# Mutations at an antibody interface on a PAS domain

How does an antibody hold a surface that is greasy in one spot, charged in the next, and mostly backbone elsewhere? The target is a PAS domain-containing protein from Emiliania huxleyi; PAS domains are widespread sensory and interaction modules. Its site offers F25 and L37 as greasy contacts, K36 and K69 as positive charges, and E29 and D70 as negative ones. G40, G71, P41 and P73 have little side chain to grip, so shape and exposed backbone matter there. The binder is an antibody Fv with a heavy and a light chain, each numbered sequentially from its first residue.

All structures and outcomes here are computed, and none has been checked by experiment.

Target sequence: MASIVLDQGERIVAVNSAWTRLCGFSANEALGSSPKLLQGPKTDTREARAFAEACRLGSASTTLTNYRKDGSPFTHRIRSRRVLDASGRVYYLSEGREVHGGPAGR

Starting design: VH: EVQLQQSGADLVKPGASVKLSCTASGFTVTSYFIHWVKQRPEQGLEWIGRIYTKLGDIKYDPKFQGKATITTDTSSNTAYLQLSSLTSEDTAVYYCASGVTIPRLGMRYWGQGTSVTVSS VL: DIQMTQSPASLSASVGETVTITCRASGNVDFFVAWYQQKQGKSPQLLVYSASKLADGVPSRFSGSGSGTQYSLKINSLQPEDFGSYYCQHVDWEPSTFGGGTKLEIK

Folding the sequences together gives this model.
Amino acid sequence: MASIVLDQGERIVAVNSAWTRLCGFSANEALGSSPKLLQGPKTDTREARAFAEACRLGSASTTLTNYRKDGSPFTHRIRSRRVLDASGRVYYLSEGREVHGGPAGR
Amino acid sequence: EVQLQQSGADLVKPGASVKLSCTASGFTVTSYFIHWVKQRPEQGLEWIGRIYTKLGDIKYDPKFQGKATITTDTSSNTAYLQLSSLTSEDTAVYYCASGVTIPRLGMRYWGQGTSVTVSS
Amino acid sequence: DIQMTQSPASLSASVGETVTITCRASGNVDFFVAWYQQKQGKSPQLLVYSASKLADGVPSRFSGSGSGTQYSLKINSLQPEDFGSYYCQHVDWEPSTFGGGTKLEIK
């Protein structure tokens, strides 16, 4: 499962190899950046904003058109949840996958 | 190794058109973003526009709408910048550039530049 | 639509000094700012992308910072090869915009 971890400021602090394969960005390119890195011309930015706001309240899921490093779009199903570490610091754990749904996926 | 090789200098008359070329090696020009940049000695760098042929996506700075036309040719792995109705204001060096990535990561690779001189 | 206001337009400094060049964006650019160096007679070269990330091969004496509408390029301990022109750029899927440039000259 492609995964990232965001800090309280919503900056990427960890990615796994599945995320790198899905999105095309190296860990070096992603770490310290914003998840907005994946957004592009057809991304519904109001939905992305609503998703981020819901995640700050606990957890949420969304489906967005996002973009790989090479500029190709994909349908990105994302689930994220707010968690605390032992010191009380806030993180967001996000999992995502590409959805290949078309009419046949009904 | 990624390289962008541009066509040689042009001396052209006012009112004419010119077509500049930018040939890529190390990547496929139609699969990534190609940008064009103008530089006059007095004005620094000006972004003209870019093309992403894979999605048919072409964007221009409003100042270059109607002046510049950006195209690609897959068989020669070449991007082109055509400038129409040339005036002395078009006298500049023109660069092609690419990050071989989405636009938000900047332009890592640059051609050597093509000097265009519009003489009256 | 975003305009990048770069300052100063020119700057004189000695080898070994530290200098800072700034860019102000006319609106929020979400860290999507690049910095370029151009030596006289040569093509621009990418120094920094995503506001603070060094491009491969760029010396660590260069650093970028900023957020929102305010961004900076800092050059610690200037070397002779650092003199030239510097440009910031808002980089986006929509039209991109360069700052006006800063000419860094030897004092």

Each round mutates the parent sequence, meaning the best design so far. At first, that is the starting design.

Round 1. What happens when heavy Y52H and heavy L55E, both in CDR-H2, are made together?

Prediction: the pair is predicted to bind far worse, so the parent sequence stays. In the parent, the Y52 side chain hydrogen-bonds to the backbone of target D70 and rests against G71, while L55 lies against P73. The model finds no dependable placement for the double mutant, so its contacts cannot be read and neither mutation can be singled out.

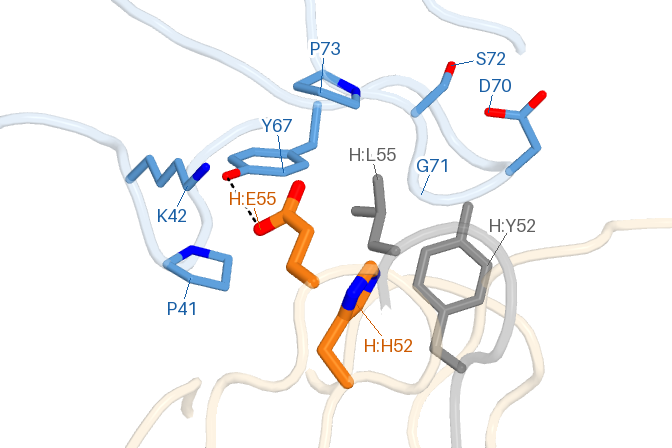
Heavy Y52H and L55E near target D70, G71, S72 and P73, with old side chains gray, new ones orange and target residues blue. Only one of the repeated predictions is pictured each time, with dashes for its possible hydrogen bonds; a bond that most other predictions lack is treated as absent in the text.

Round 2. How does the parent sequence respond to heavy Y52Q in CDR-H2 combined with heavy L105H in CDR-H3?

Prediction: this double mutant ranks far worse and is dropped. Y52 has the D70 and G71 contacts described above, and L105 sits against target F25. Again no reliable pose emerges. A likely factor is that Q lacks the aromatic ring of Y, while H is more polar than L beside greasy F25, but the two effects cannot be separated.

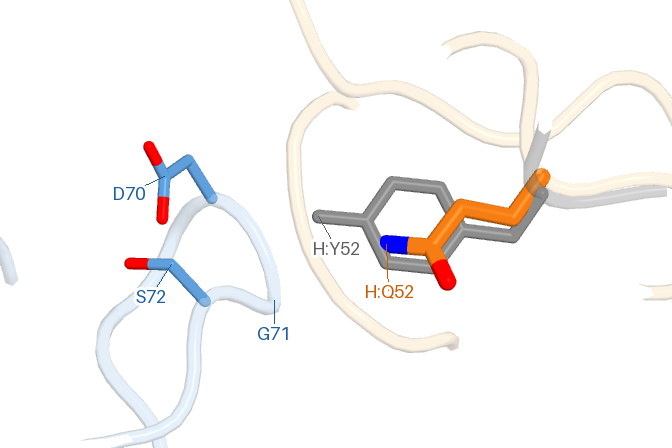
Heavy Y52Q, laid onto the earlier design's pose, near target D70, G71 and S72.

Round 3. What do heavy I102V and R104H, both in CDR-H3, do alongside light F31G in CDR-L1?

Prediction: the triple mutant is predicted to bind better and becomes the parent sequence. V102 keeps its predecessor's contacts with target F25 and K69, including a backbone-to-backbone hydrogen bond with K69. R104 bonded to the backbone of K36 and Q39; H104 bonds instead to the backbone of L37 and rests against it. Light G31 gives up F31's contact with R11, and heavy T101 loses its hydrogen bond to the K69 backbone. The shorter H side chain may suit L37, but no single mutation earns the credit.

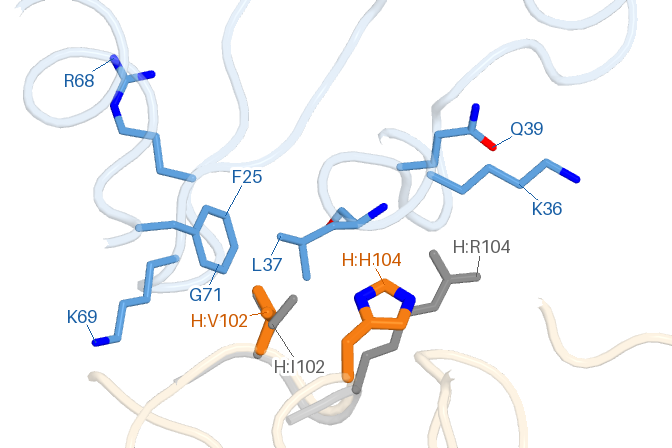
Heavy I102V and R104H near target F25, K36, L37, Q39 and K69.

Round 4. Is light K53D, in CDR-L2, helpful or harmful?

Prediction: it is predicted to be very harmful, and K53 remains. The K53 side chain hydrogen-bonds to the backbone of target N28 and L31 and lies along E29. With D, the model offers no trustworthy pose. The probable reason is charge: the mutation places a negative group near the negative E29.

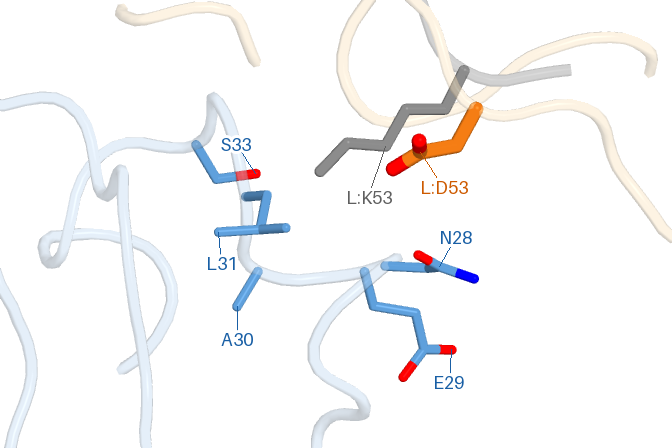
Light K53D near target N28, E29 and L31.

Round 5. What does heavy V102T, in CDR-H3, do on its own?

Prediction: the mutant is far inferior by the score, and the parent sequence is kept. V102 touches target F25 and K69 and shares a backbone hydrogen bond with K69; the mutant has no settled pose. Since T is close to V in size but more polar, the loss suggests that this position wants a greasy side chain.

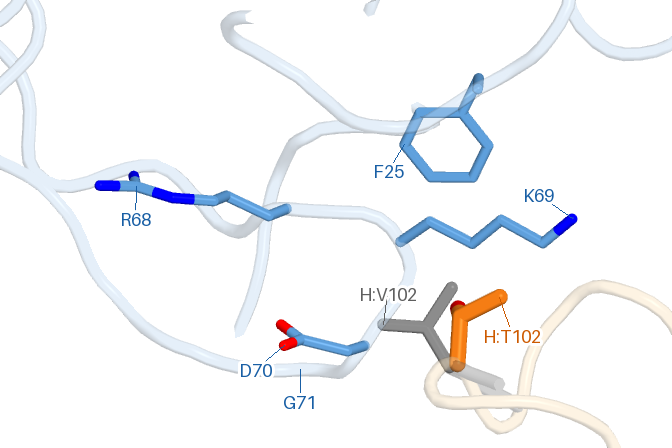
Heavy V102T, laid onto the earlier design's pose, near target F25 and K69.

Round 6. How do heavy Y52H, heavy H104R and light F32W, spread over CDR-H2, CDR-H3 and CDR-L1, perform together?

Prediction: the combination ranks worse and is not carried forward. H52 keeps Y52's contacts with target D70 and G71. R104 returns to the backbone of K36 and Q39, leaving L37. Light W32 still meets L37 but loses F32's contact with K36. Heavy L55 also leaves P73, and light D30 no longer lies against K36. The larger W may fit less well, though the three effects remain entangled.

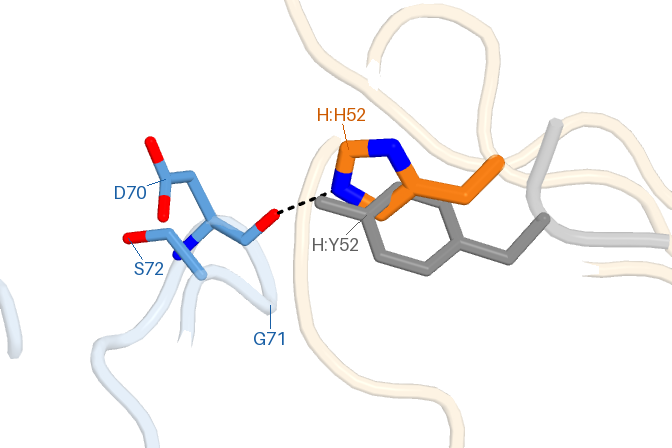
Heavy Y52H near target D70, G71 and S72.

Round 7. Can light F32I, in CDR-L1, replace the aromatic ring with a branched aliphatic chain?

Prediction: the mutant is predicted to bind far worse, so F32 stays. F32 rests against target K36 and L37, whereas the I32 version yields no reliable pose. As I is also greasy, the likely loss is the flat aromatic ring rather than greasiness itself.

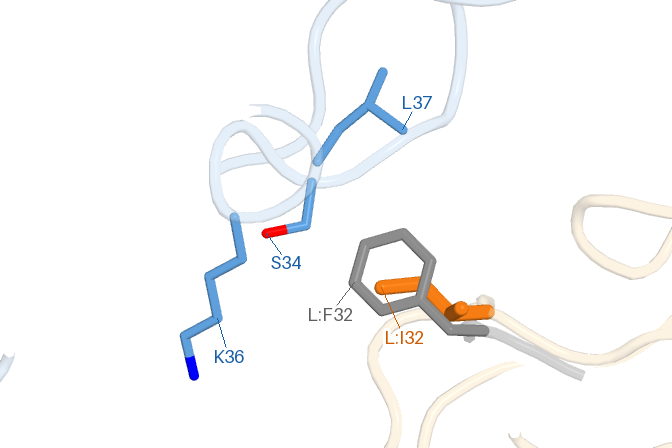
Light F32I near target S34, K36 and L37.

Round 8. What follows from heavy T101G, which strips the side chain from a CDR-H3 position?

Prediction: the mutation is predicted to be helpful, and G101 joins the parent sequence. T101 lies against target K69; G101 hardly meets it. The contacts therefore do not explain the gain. They show only that this side chain is dispensable in the model.

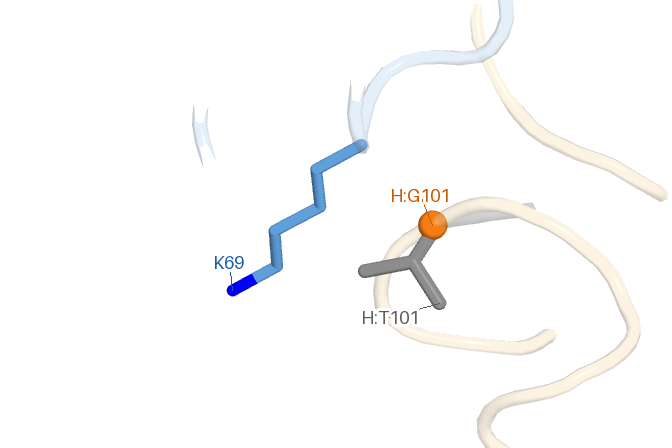
Heavy T101G near target K69.

Round 9. What is the effect of light D30T, in CDR-L1?

Prediction: the mutant ranks worse, and D30 is retained. D30 both touches target K36 and forms a salt bridge with it. T30 keeps the touch but, being uncharged, cannot keep the salt bridge, which is the probable cost.

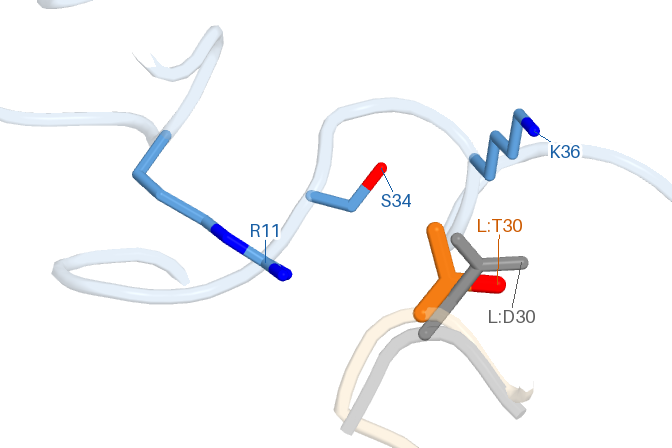
Light D30T near target R11, S34 and K36.

Round 10. Does heavy Y32R, in CDR-H1, change the predicted binding?

Prediction: yes, R32 is superior by the score and enters the parent sequence. Neither Y32 nor R32 holds a lasting contact with the target in these models. The one recorded gain is elsewhere: light K53 hydrogen-bonds to the backbone of target N28. How the mutation would bring this about is not clear from the contacts.

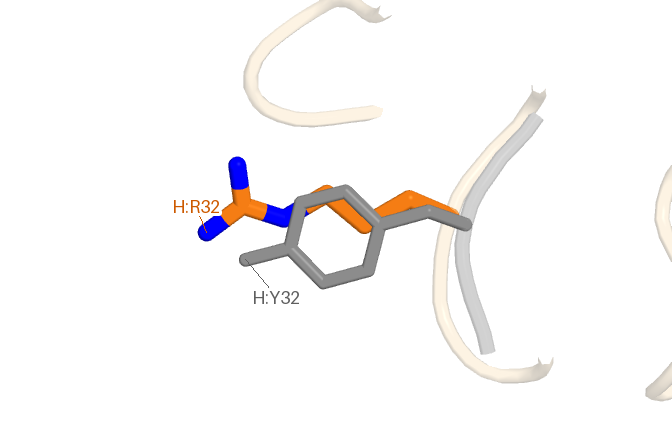
Heavy Y32R, with no target residue close enough to be drawn.

Round 11. What does heavy F33Y, in CDR-H1, do by adding a single hydroxyl group?

Prediction: it is predicted to be harmful, and F33 stays. F33 rests against target G71; Y33 has no stable contact. Heavy H104 also loses its bond to the L37 backbone, and light K53 its bond to the N28 backbone. The extra polar group may be poorly accommodated beside G71.

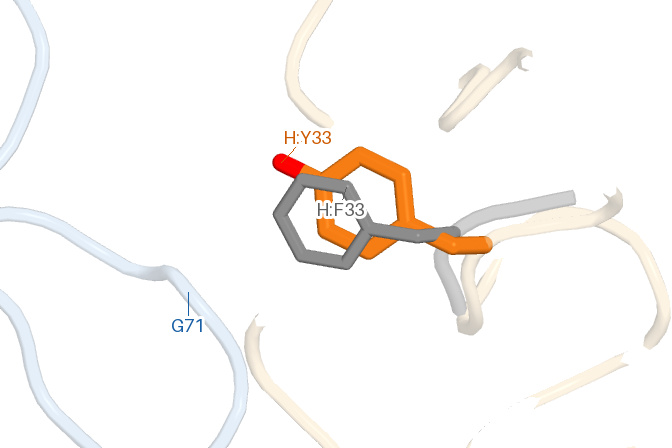
Heavy F33Y near target G71.

Round 12. How does the parent sequence fare with heavy Y52H in CDR-H2 and light W93L in CDR-L3?

Prediction: the pair ranks far worse and is rejected. This time H52 loses Y52's contacts with target D70 and G71. W93 bonds to the Q39 backbone and spreads over G40, P41, Y67 and G71; L93 reaches only Q39 and G40. Light K53 also loses its bond to N28. The smaller, non-aromatic L plausibly covers less surface, but Y52H shares the blame.

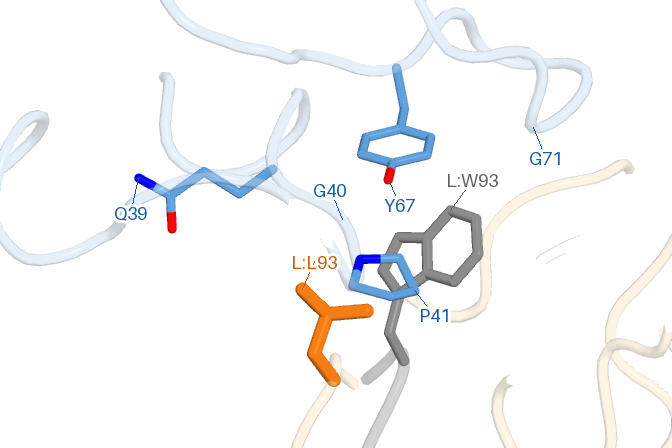
Light W93L near target Q39, G40, P41, Y67 and G71.

Round 13. Is light S50N, in CDR-L2, an improvement?

Prediction: the mutation is predicted to be harmless, with no real change, and the parent sequence is kept. S50 only grazes target S33, while N50 hydrogen-bonds to S33 and to the backbone of E29. Heavy H104, however, loses its bond to the L37 backbone. That loss may offset the new polar contacts.

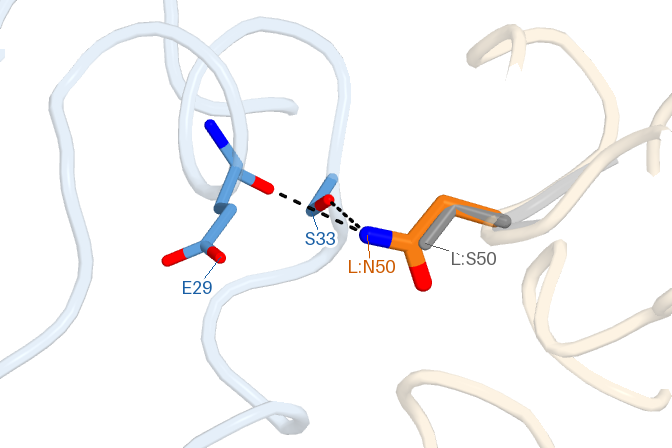
Light S50N near target E29 and S33.

Round 14. What happens when heavy L55F in CDR-H2 joins heavy V102L and L105V in CDR-H3?

Prediction: the triple mutant is predicted to bind far worse and is set aside. L55 sits against target P73, while V102 and L105 both meet F25 and K69. The mutant has no dependable pose. All three replacements are greasy, so altered size or shape is the likelier problem, though which change matters most is unknown.

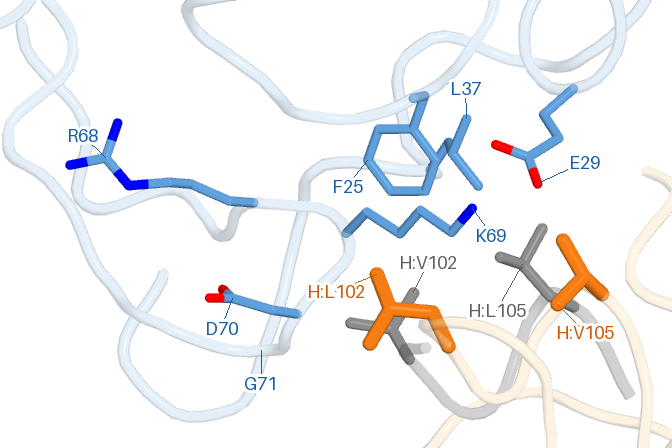
Heavy V102L and L105V, laid onto the earlier design's pose, near target F25, L37 and K69.

Round 15. How do heavy V102I and L105R, in CDR-H3, combine with light D30F in CDR-L1?

Prediction: the combination is far inferior by the score, leaving the parent sequence unchanged. The contacts of V102 and L105 with target F25 and K69, and the salt bridge from D30 to K36, cannot be traced in a mutant without a credible pose. Charge offers a plausible reason: R105 brings a positive group towards K69, and F30 removes the negative partner of K36. The share due to V102I stays open.

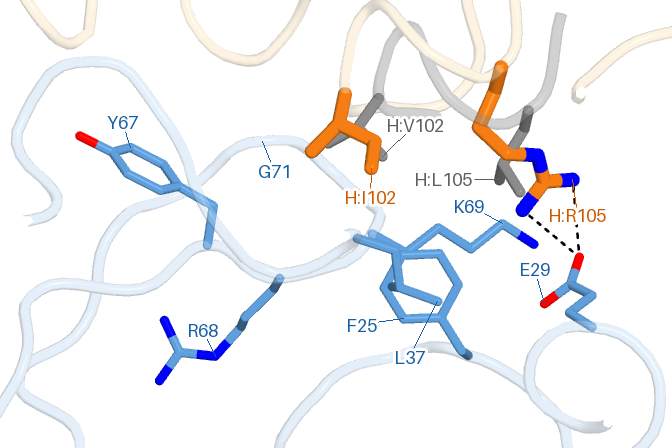
Heavy V102I and L105R near target F25, L37 and K69.

Round 16. Does heavy S31D, in CDR-H1, matter?

Prediction: it ranks level with the parent sequence, which is retained. Both S31 and D31 only brush target D70, and heavy H104 loses its bond to the L37 backbone. A position this marginal probably has little influence, although a second negative charge near D70 has no obvious appeal.

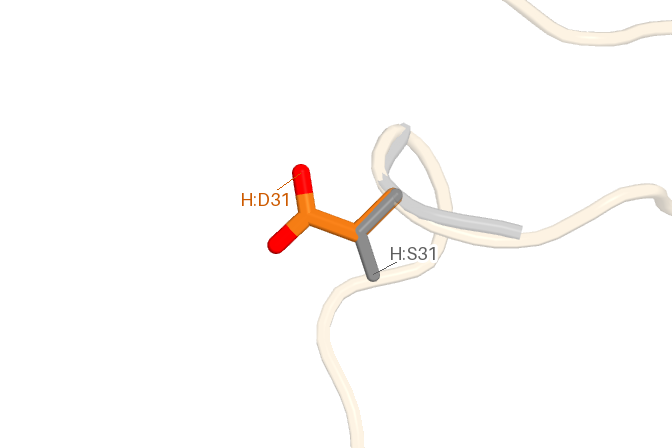
Heavy S31D, with no target residue close enough to be drawn.

Round 17. What is the joint effect of heavy Y52F and D57G, in CDR-H2, with light F32L in CDR-L1?

Prediction: the triple mutant ranks worse and is not adopted. F52 still touches target G71 but, lacking a hydroxyl, loses the hydrogen bond to the D70 backbone. G57 gives up a faint contact with P41. Light L32 loses F32's contacts with S34, K36 and L37, and heavy F33 leaves G71. Missing polar and aromatic groups fit the decline, without showing which counts most.

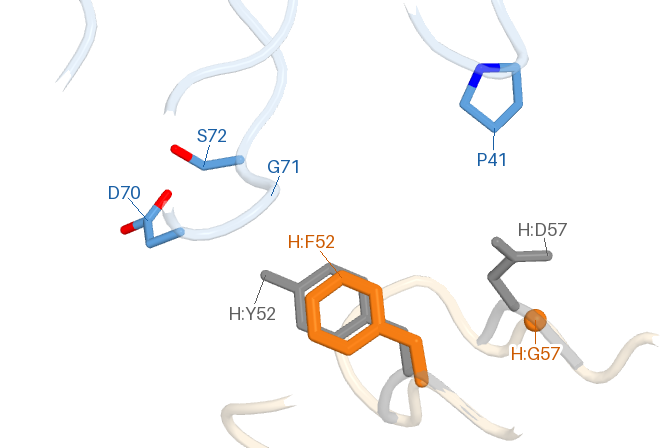
Heavy Y52F and D57G near target P41, D70, G71 and S72.

Round 18. What do heavy L55E in CDR-H2 and light S96A in CDR-L3 do together?

Prediction: the pair is predicted to bind better and is carried forward. L55 lies against target P73; E55 keeps that contact and adds S72. Light position 96 has no stable target contact before or after. A polar side chain may suit S72, but the pair was not split. Nor does the result redeem round 1, where L55E came with Y52H.

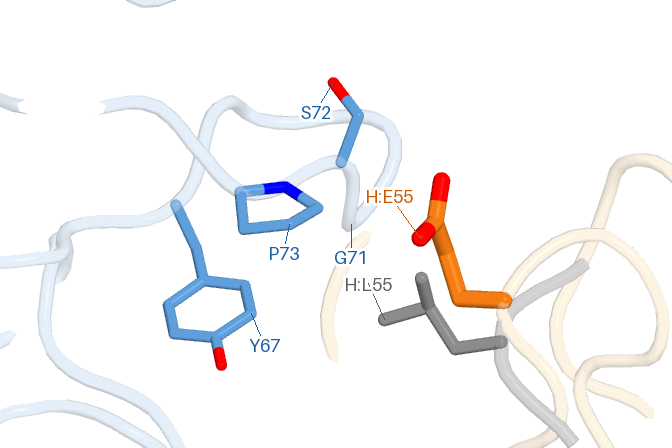
Heavy L55E near target Y67, G71, S72 and P73.

The product of round 18 is the best design overall, and is predicted to bind far better than the starting design. It carries heavy Y32R, L55E, T101G, I102V and R104H, with light F31G and S96A.

Final design: VH: EVQLQQSGADLVKPGASVKLSCTASGFTVTSRFIHWVKQRPEQGLEWIGRIYTKEGDIKYDPKFQGKATITTDTSSNTAYLQLSSLTSEDTAVYYCASGVGVPHLGMRYWGQGTSVTVSS VL: DIQMTQSPASLSASVGETVTITCRASGNVDGFVAWYQQKQGKSPQLLVYSASKLADGVPSRFSGSGSGTQYSLKINSLQPEDFGSYYCQHVDWEPATFGGGTKLEIK

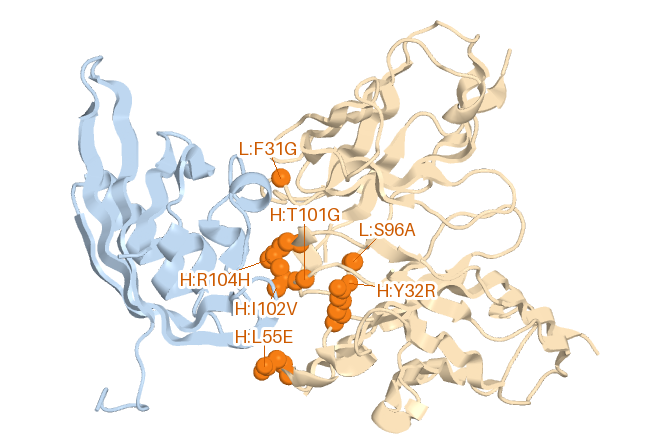
The whole final complex, with the target pale blue, the binder pale orange and side chains that differ from the start shown as orange spheres.

What does this target want from a binder? On the heavy chain, the predictions favor a small, greasy, branched residue at 102 to meet target F25 and K69. V serves best here, and T is the clearest warning against polarity. L at 105 shares that contact; H, V and R all appear in failed combinations, so the case for L is suggestive. Y at 52 offers both a ring for G71 and a hydroxyl for the D70 backbone, though its replacements, too, were only tried in company. F at 33 is preferred to Y beside G71. H at 104 and E at 55 accompany gains, but neither is proven alone.

On the light chain, the predictions favor an acid at 30 to pair with target K36, a phenylalanine ring at 32 against K36 and L37, and a positive K at 53 near E29 and the backbone of N28 and L31. A broad aromatic W at 93 appears valuable over G40, P41, Y67 and G71, although its only replacement came with Y52H.

The main things to avoid are a negative charge at light 53, polarity at heavy 102 and loss of the ring at light 32. Heavy 32 and 101 teach a different lesson: a predicted gain can arrive without a new direct contact at the mutated position, and then the honest explanation is that the cause is unknown.